# Reading the interface of a minibinder for a Paracoccus protein

The starting design is a 66-residue helical minibinder, and its target is a cyclic nucleotide-binding domain-containing protein from Paracoccus.

Target sequence: MSHRLTELHRRIAGQSRLFAGLPAGMTDRLLDSAQVLRLARGQALFHQGDPATAIHIMAEGWVKLYRIAPNGAEAVVGVMTRGQSFGEPIALRRADYPVSAEASTASEVVALPAQAFAEPAASRFPEAASSILWRPSCTCKALASRSSS

Starting design: SSLLERLLRYLEENYPAIALFAIRMLIDEGIKDPKEAIRKIIEFLQENIPEEAKKIIEFYEKIKAQ

Predicted starting complex, target first:
Amino acid sequence: MSHRLTELHRRIAGQSRLFAGLPAGMTDRLLDSAQVLRLARGQALFHQGDPATAIHIMAEGWVKLYRIAPNGAEAVVGVMTRGQSFGEPIALRRADYPVSAEASTASEVVALPAQAFAEPAASRFPEAASSILWRPSCTCKALASRSSS
Amino acid sequence: SSLLERLLRYLEENYPAIALFAIRMLIDEGIKDPKEAIRKIIEFLQENIPEEAKKIIEFYEKIKAQ
Repeated sequence: MSHRLTELHRRIAGQSRLFAGLPAGMTDRLLDSAQVLRLARGQALFHQGDPATAIHIMAEGWVKLYRIAPNGAEAVVGVMTRGQSFGEPIALRRADYPVSAEASTASEVVALPAQAFAEPAASRFPEAASSILWRPSCTCKALASRSSS
Repeated sequence: SSLLERLLRYLEENYPAIALFAIRMLIDEGIKDPKEAIRKIIEFLQENIPEEAKKIIEFYEKIKAQ
């Protein structure tokens, strides 16, 4: 059942490196908009090409990130577990997930809507209009190499 | 790599959500000049997270002096 975070979910997610440096009040507001998704082993969280609308933080279990090669083989890109986050840059708007995510074990995942980053910034953090694909490190390159991005 | 690129990489590595907010701001405001981008990022940090802004500005001043 996907719904409200328990206190344990909030504690685990709130300690994620994603929120490093944020005041507790900002972190809490972001987490107020989140929900927990429970996945059985083998259940997909999202598929490569799906519109990216959420940033995810592992609360329990293991999720693998992979992409399908042209020959149909899986290429595992990473494996995520408790406290790790993923999908940050691509969830801002109009980006598609570049990989698929599937639970390797029974898992609990905090889903933070990308819109939550716009809400705290309605007066201070303007909503981004362009897509930012991938991890934060990829965003740095894209911005530096393009005058408009 | 430029000062802007180094600042953003530092933010992404150490303050991922803050980096997301900052990048979103630069894109939405159409800021293309690297010096203007740095100024806006520093203003944003000082307004919203003044405690952590001190550490980030220290890093920036250090790399600027190199």

Every structure and outcome here comes from computer prediction, not from a laboratory experiment.

The binder sits mainly on its second helix. There, P16, A17 and I18 meet the target loop running from R17 to L22, and A17 forms a backbone-to-backbone hydrogen bond with target L18. Binder L20 rests on target E88, L92 and F117, binder F21 on target M26, L30 and F117, and binder R24 on target A118. Binder Y15, I49 and E52 also touch the target between A20 and P23.

Substitutions always refer to the binder. Each variant is made from the running best, initially the starting design, and compared with it.

## Variant 1

Problem: Could L20Y/F21M/R24H/I31R give the binder a tighter predicted hold on the target?

Solution: No, the predicted hold stays similar, and the starting design is kept. In helix 2, Y20 trades target F117 for L18, while M21 and H24 keep their predecessors' partners. R31, in a loop, only grazes target A128. The pose moves, but the contacts remain broadly alike.

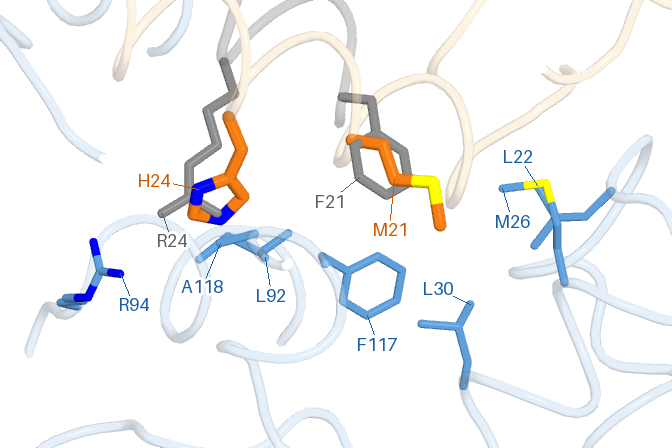
R24H and F21M near target M26, L30, F117 and A118, with old side chains gray, new ones orange and target residues blue. Only one of the repeated predictions is pictured each time, with dashes for its possible hydrogen bonds; the text follows the consensus of the predictions, so the two can differ.

## Variant 2

Problem: Is it correct to say that E5I/L8V/F21I/N48Q is predicted to outperform the running best?

Solution: No, it is predicted to underperform. In a shifted pose, I5 in helix 1 loses target A144, and the smaller I21 keeps F117 but loses M26 and L30. V8 and Q48 make only faint contacts. Reduced packing may contribute, but no single substitution can be blamed.

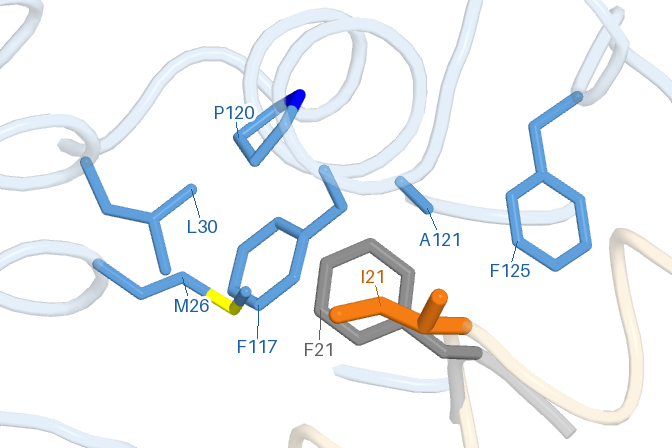
F21I with target M26, L30 and F117.

## Variant 3

Problem: Is the L8M/L20W/I27V/F44M version expected to be a better binder than the running best?

Solution: No, it is expected to be poorer. W20 keeps target L92 and F117 but loses E88, V27 reaches target R124, and M8 and M44 have no lasting contact. Binder P16 and A17 lose packing on target R17 and L18, perhaps because the bulky tryptophan displaces helix 2.

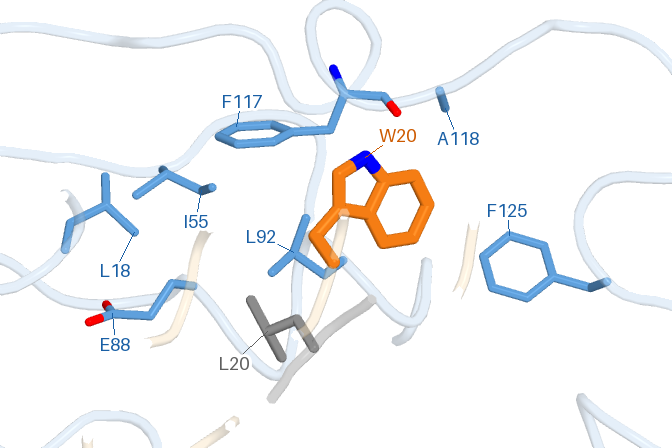
L20W with target E88, L92 and F117.

## Variant 4

Problem: Is predicted binding lower or higher after I27E?

Solution: Much higher, and this variant becomes the running best. I27 in helix 2 has no stable partner, whereas the negatively charged E27 forms a salt bridge with target R94. As the pose adjusts, binder E12 gains a salt bridge with target R93 and packs on L92, and binder R24 hydrogen-bonds to the backbone of target A91. Binder L20 gives up target E88. One complementary charge appears to settle a wider polar network.

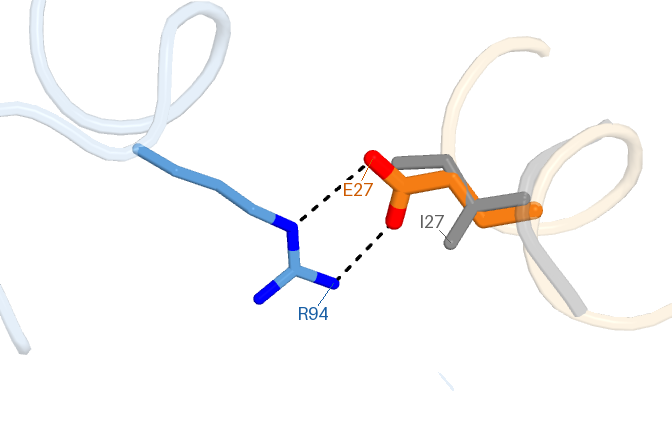
I27E with target R94, the old binder overlaid on the new pose.

## Variant 5

Problem: Is there any predicted binding benefit from R6K/L20P/I23V/N48H?

Solution: None; the set is a large predicted liability, and the binder cannot be placed reliably. In the running best, L20 packs on target A91, L92 and F117, and I23 on target L92, while R6 and N48 contribute little contact. Proline within a helix removes a backbone hydrogen bond, making L20P a plausible but unproven cause.

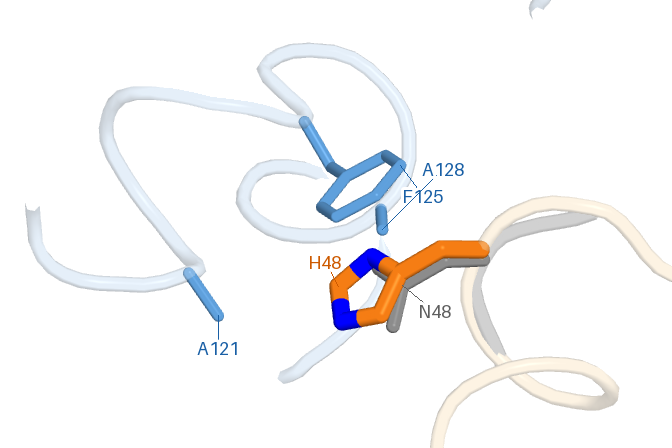
N48H near target A121, F125 and A128, overlaid on the earlier pose.

## Variant 6

Problem: Would Y15D/I18A/L20T/F21M change how the binder is predicted to bind?

Solution: Yes, it is predicted to bind far more weakly, with no dependable pose. Beforehand, Y15 and I18 cover the target loop around G21, and L20 and F21 share target F117. Smaller or more polar replacements probably strip too much hydrophobic surface at once.

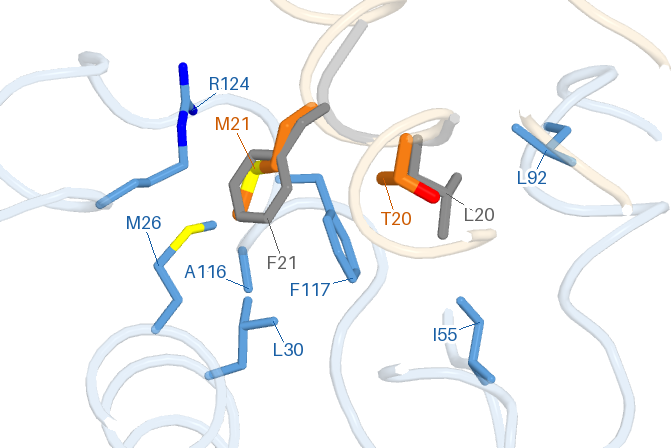
F21M and L20T near target M26, L30, L92 and F117, overlaid on the earlier pose.

## Variant 7

Problem: Could E12V/N48V tighten the modelled hold?

Solution: No, the modelled hold is far looser, and the placement becomes uncertain. Valine cannot reproduce the salt bridge from E12 in helix 1 to target R93. Since N48 in helix 3 only brushes target P23, the lost charge is the likelier explanation.

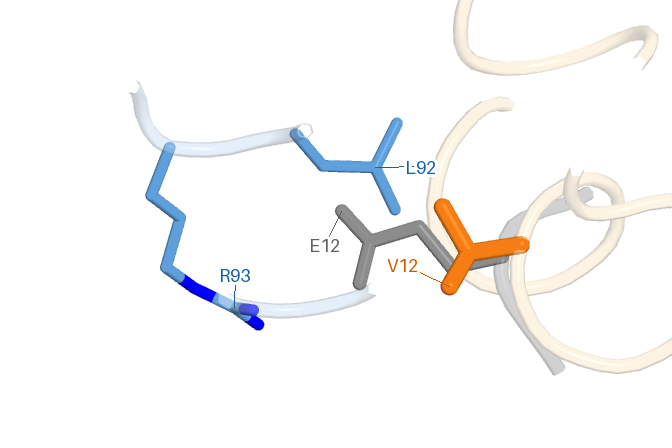
E12V with target L92 and R93, overlaid on the earlier pose.

## Variant 8

Problem: Does A17M/L20F outperform the running best in predicted binding?

Solution: No, it falls far short in the prediction. M17 keeps alanine's contacts, but F20 retains only target L92, losing A91 and F117. The shift also costs binder E12 its contacts with target L92 and R93, and binder R24 its hydrogen bond to target A91. The added bulk may push the helix out of position.

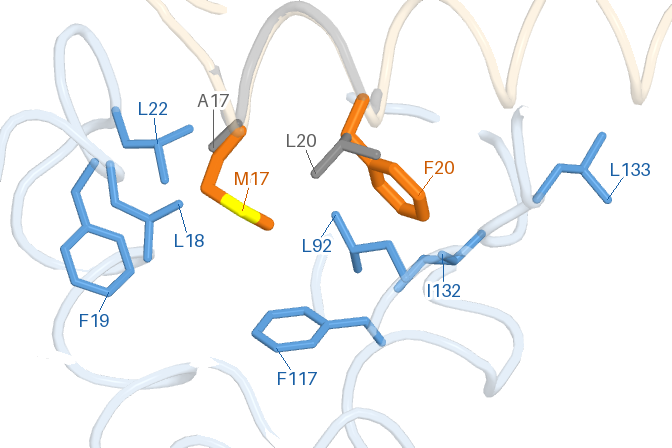
A17M and L20F near target L18, F19, L92 and F117, the old binder overlaid on the new pose.

## Variant 9

Problem: Is the L8F/F21I/I23M/D28E version a better predicted binder?

Solution: Yes, it is predicted to be better and becomes the running best. The contacts do not explain why. I21 keeps only target L22 and F117, M23 stays on target L92, E28 lightly touches target A118 and A121, and F8 has no steady partner. Binder A17 loses target L22 as the pose moves. F21I also appears in the poorer variant 2, so the credit belongs to the combination.

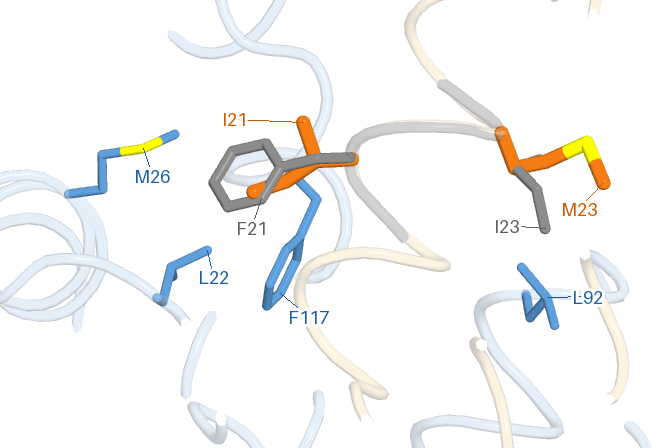
F21I and I23M near target L22, M26, L92 and F117, the old binder overlaid on the new pose.

## Variant 10

Problem: Does E27D/I49L lower or raise predicted binding?

Solution: It lowers predicted binding sharply, leaving no reliable pose. Aspartate keeps the charge of E27 but is one carbon shorter, so it may not reach target R94 as well. I49L also reshapes a loop contact with target P23, and the two effects cannot be separated.

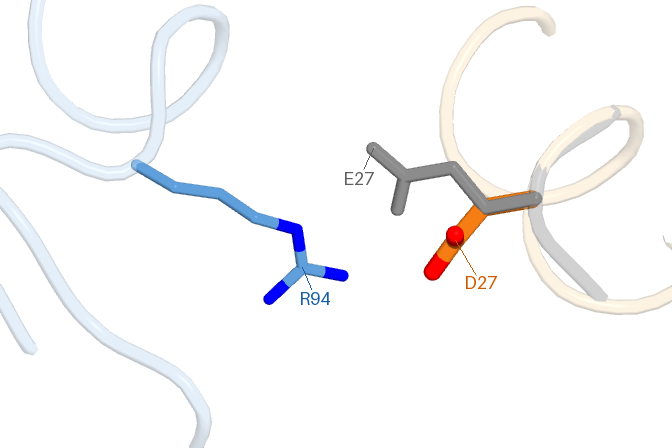
E27D with target R94, overlaid on the earlier pose.

## Variant 11

Problem: Does R24I bring any predicted benefit?

Solution: None; it is a predicted liability. R24 lies near the like charge of target R94, yet packs against it and hydrogen-bonds to the backbone of target A91. I24 loses both interactions, packing on target F117, A118 and A121. Binder A17 gains packing, but L20 loses target A91 and I21 loses target L22. The hydrogen bond seems worth more than relief from repulsion.

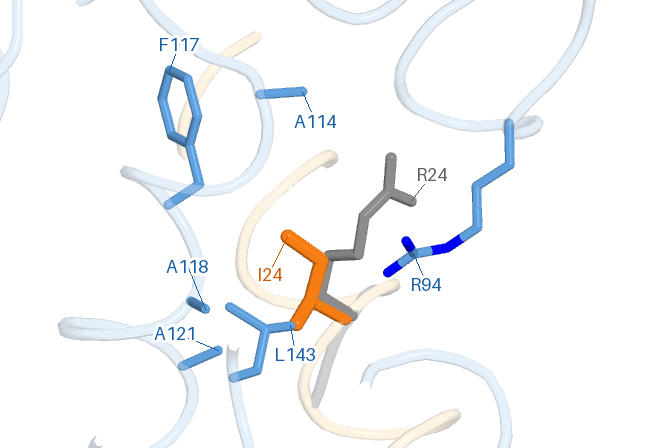
R24I near target R94, F117, A118 and A121, the old binder overlaid on the new pose.

## Variant 12

Problem: Would A17W/L20N/M23F/E27D leave predicted binding any different?

Solution: Yes, far weaker, with no trustworthy placement. Tryptophan may crowd target L18 and F19, and polar asparagine replaces a leucine that packs on target I55, A91, L92 and F117. The partners of target L92 and R94 at positions 23 and 27 change too, so several causes are possible.

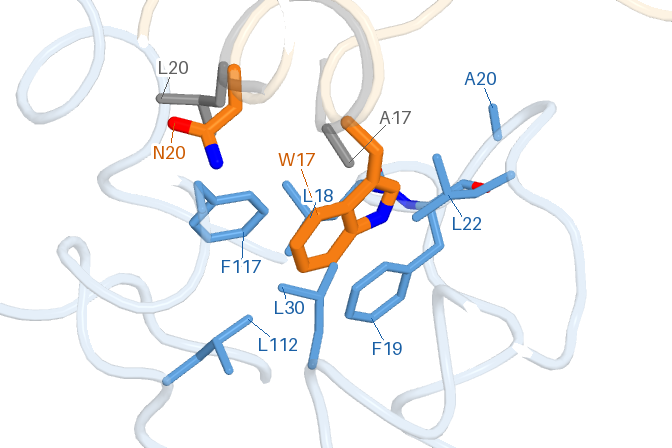
A17W and L20N near target L18, F19 and F117, overlaid on the earlier pose.

## Variant 13

Problem: Could R24L give a tighter predicted hold?

Solution: No, the predicted hold is much looser. L24 keeps target F117 and A118 but loses R94 and the hydrogen bond to A91. Binder L20 and I21 again lose contacts. Together with R24I, this suggests that hydrophobic packing cannot replace arginine's polar reach in this pose.

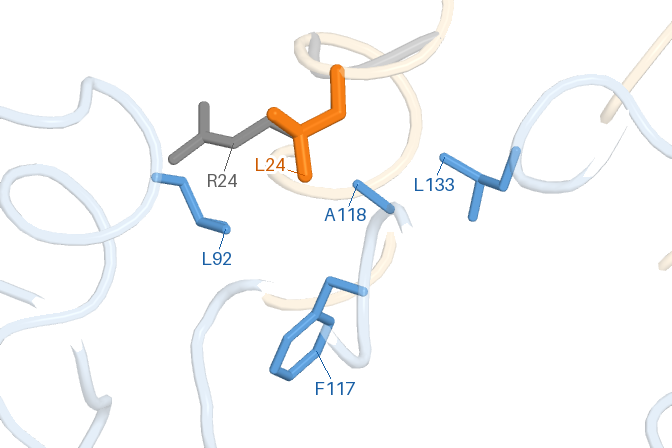
R24L near target F117 and A118, the old binder overlaid on the new pose.

## Variant 14

Problem: Is it correct that P16D is predicted to outperform the running best?

Solution: No, it is predicted to underperform by a wide margin, and no pose is convincing. P16 packs on target L18 at the start of helix 2. Aspartate gives up proline's rigid, nonpolar ring and may place a negative charge near target E88.

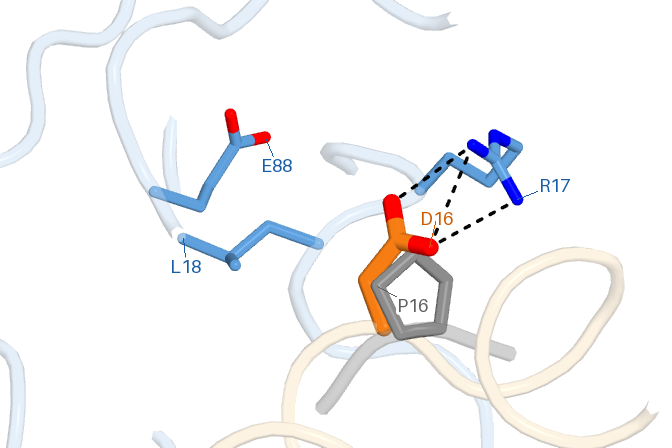
P16D with target R17, L18 and E88.

## Variant 15

Problem: Is E12I/L20R/M23L/E27D expected to make a better binder?

Solution: No, it is expected to be far poorer, and its position is unresolved. The set removes the charge facing target R93, shortens the one facing R94, alters packing on L92 and puts arginine into the hydrophobic site at binder position 20. Any of these could contribute.

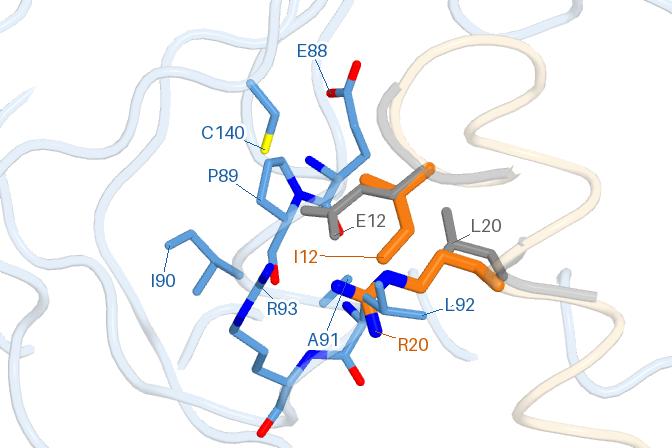
L20R and E12I near target E88, A91, L92 and R93, overlaid on the earlier pose.

## Variant 16

Problem: Is predicted binding lower or higher after R9E/E52T?

Solution: Higher, and this variant becomes the running best. T52 in helix 4 keeps glutamate's packing on target G21 and adds a hydrogen bond to its backbone, a natural role for a short hydroxyl side chain. With the shift, binder A17 regains target L22 and binder E28 packs on target F125. Neither R9 nor E9 makes a steady contact, though the charge reversal may still contribute.

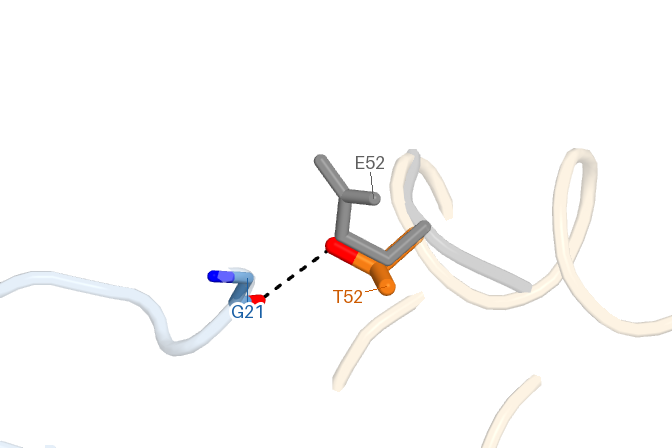
E52T with target G21, the old binder overlaid on the new pose.

## Variant 17

Problem: Is any binding benefit predicted from P16L?

Solution: None; it is a major predicted liability. L16 keeps target L18 and adds E88, and the altered pose brings new contacts, including a salt bridge from binder E9 to target R135. However, binder E12 loses target L92 and R93, and binder Y15 loses target A20. Since aspartate also fares badly here, proline's compact, rigid shape probably helps position the helix.

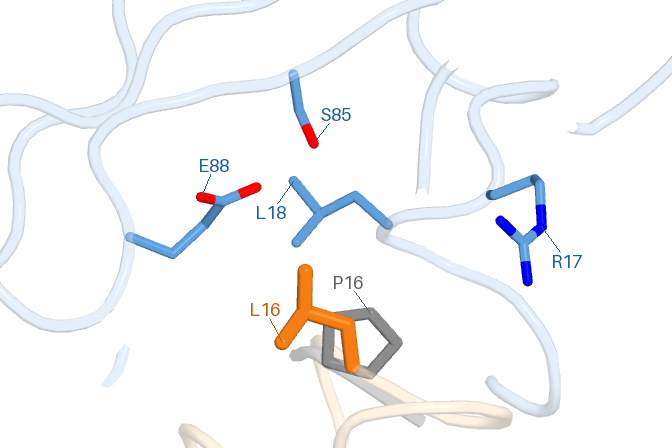
P16L with target R17, L18 and E88.

## Variant 18

Problem: Would L20Q/E28T alter predicted binding relative to the running best?

Solution: Yes, predicted binding is weaker. Q20 gains a hydrogen bond to the backbone of target E88 but loses I55 and A91. The shorter T28 only skims target A122, F125 and A128. Binder I21 and R24 each pick up a contact, which apparently does not offset the lost packing.

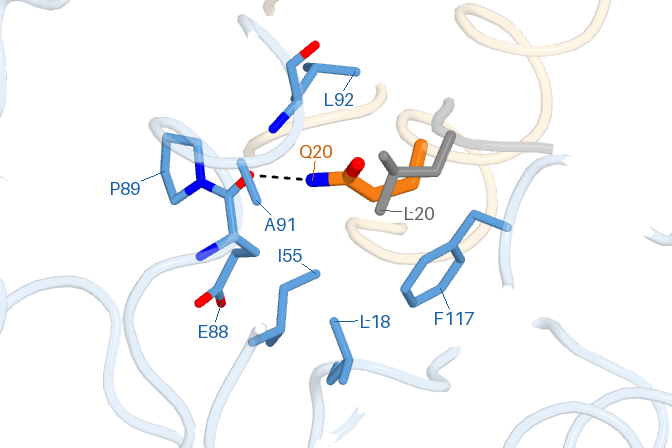
L20Q with target I55, E88, A91, L92 and F117.

## Variant 19

Problem: Could S1N/A17V strengthen the predicted hold?

Solution: No, the predicted hold is far looser. Position 1 has no steady contact either way. V17 keeps alanine's interactions and adds target F117, but binder L20 loses target A91, R24 loses target R94, and E28 loses target F125. Even a little extra bulk at position 17 may tilt the helix.

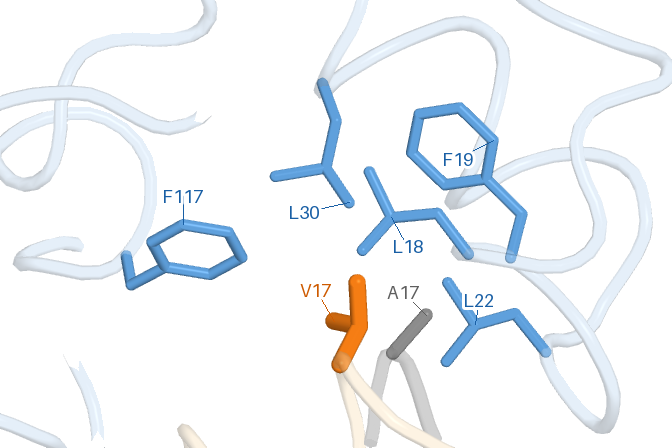
A17V with target L18, F19, L22 and F117.

## The final design

The overall best is variant 16, which carries L8F/R9E/F21I/I23M/I27E/D28E/E52T relative to the start. It is predicted to bind far better than the starting design, with a confidently modelled interface.

Final sequence: SSLLERLFEYLEENYPAIALIAMRMLEEEGIKDPKEAIRKIIEFLQENIPETAKKIIEFYEKIKAQ

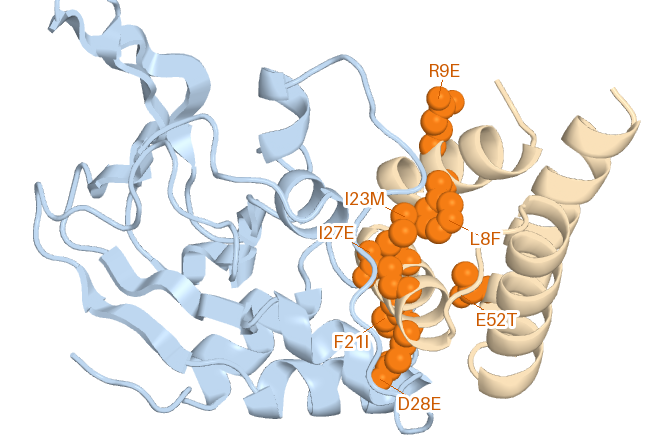
The final complex, with the target pale blue, the binder pale orange and side chains that differ from the start as orange spheres.

## What this target wants from a binder

The predictions favor a helix with a compact nonpolar face. Binder P16 and A17 fit against target L18, with A17 supplying a backbone hydrogen bond, while Y15 and I18 cover the loop around target G21. Leucine suits position 20, between target I55, A91, L92 and F117, supported by hydrophobic residues at 21 and 23.

Around that face, the predictions favor polar side chains of suitable reach: binder E27 for target R94, E12 for target R93, and R24 for the backbone of target A91. I27E is the only improvement traced to a single substitution. Threonine at 52, bonding to the backbone of target G21, is favored as part of a pair.

The predictions argue against replacing P16 or making positions 12 and 24 hydrophobic. Enlarging A17, shortening E27 and putting polar residues or proline at 20 also accompany losses, though always alongside other substitutions. A new contact is a poor trade when the predicted pose gives up these anchors to make it.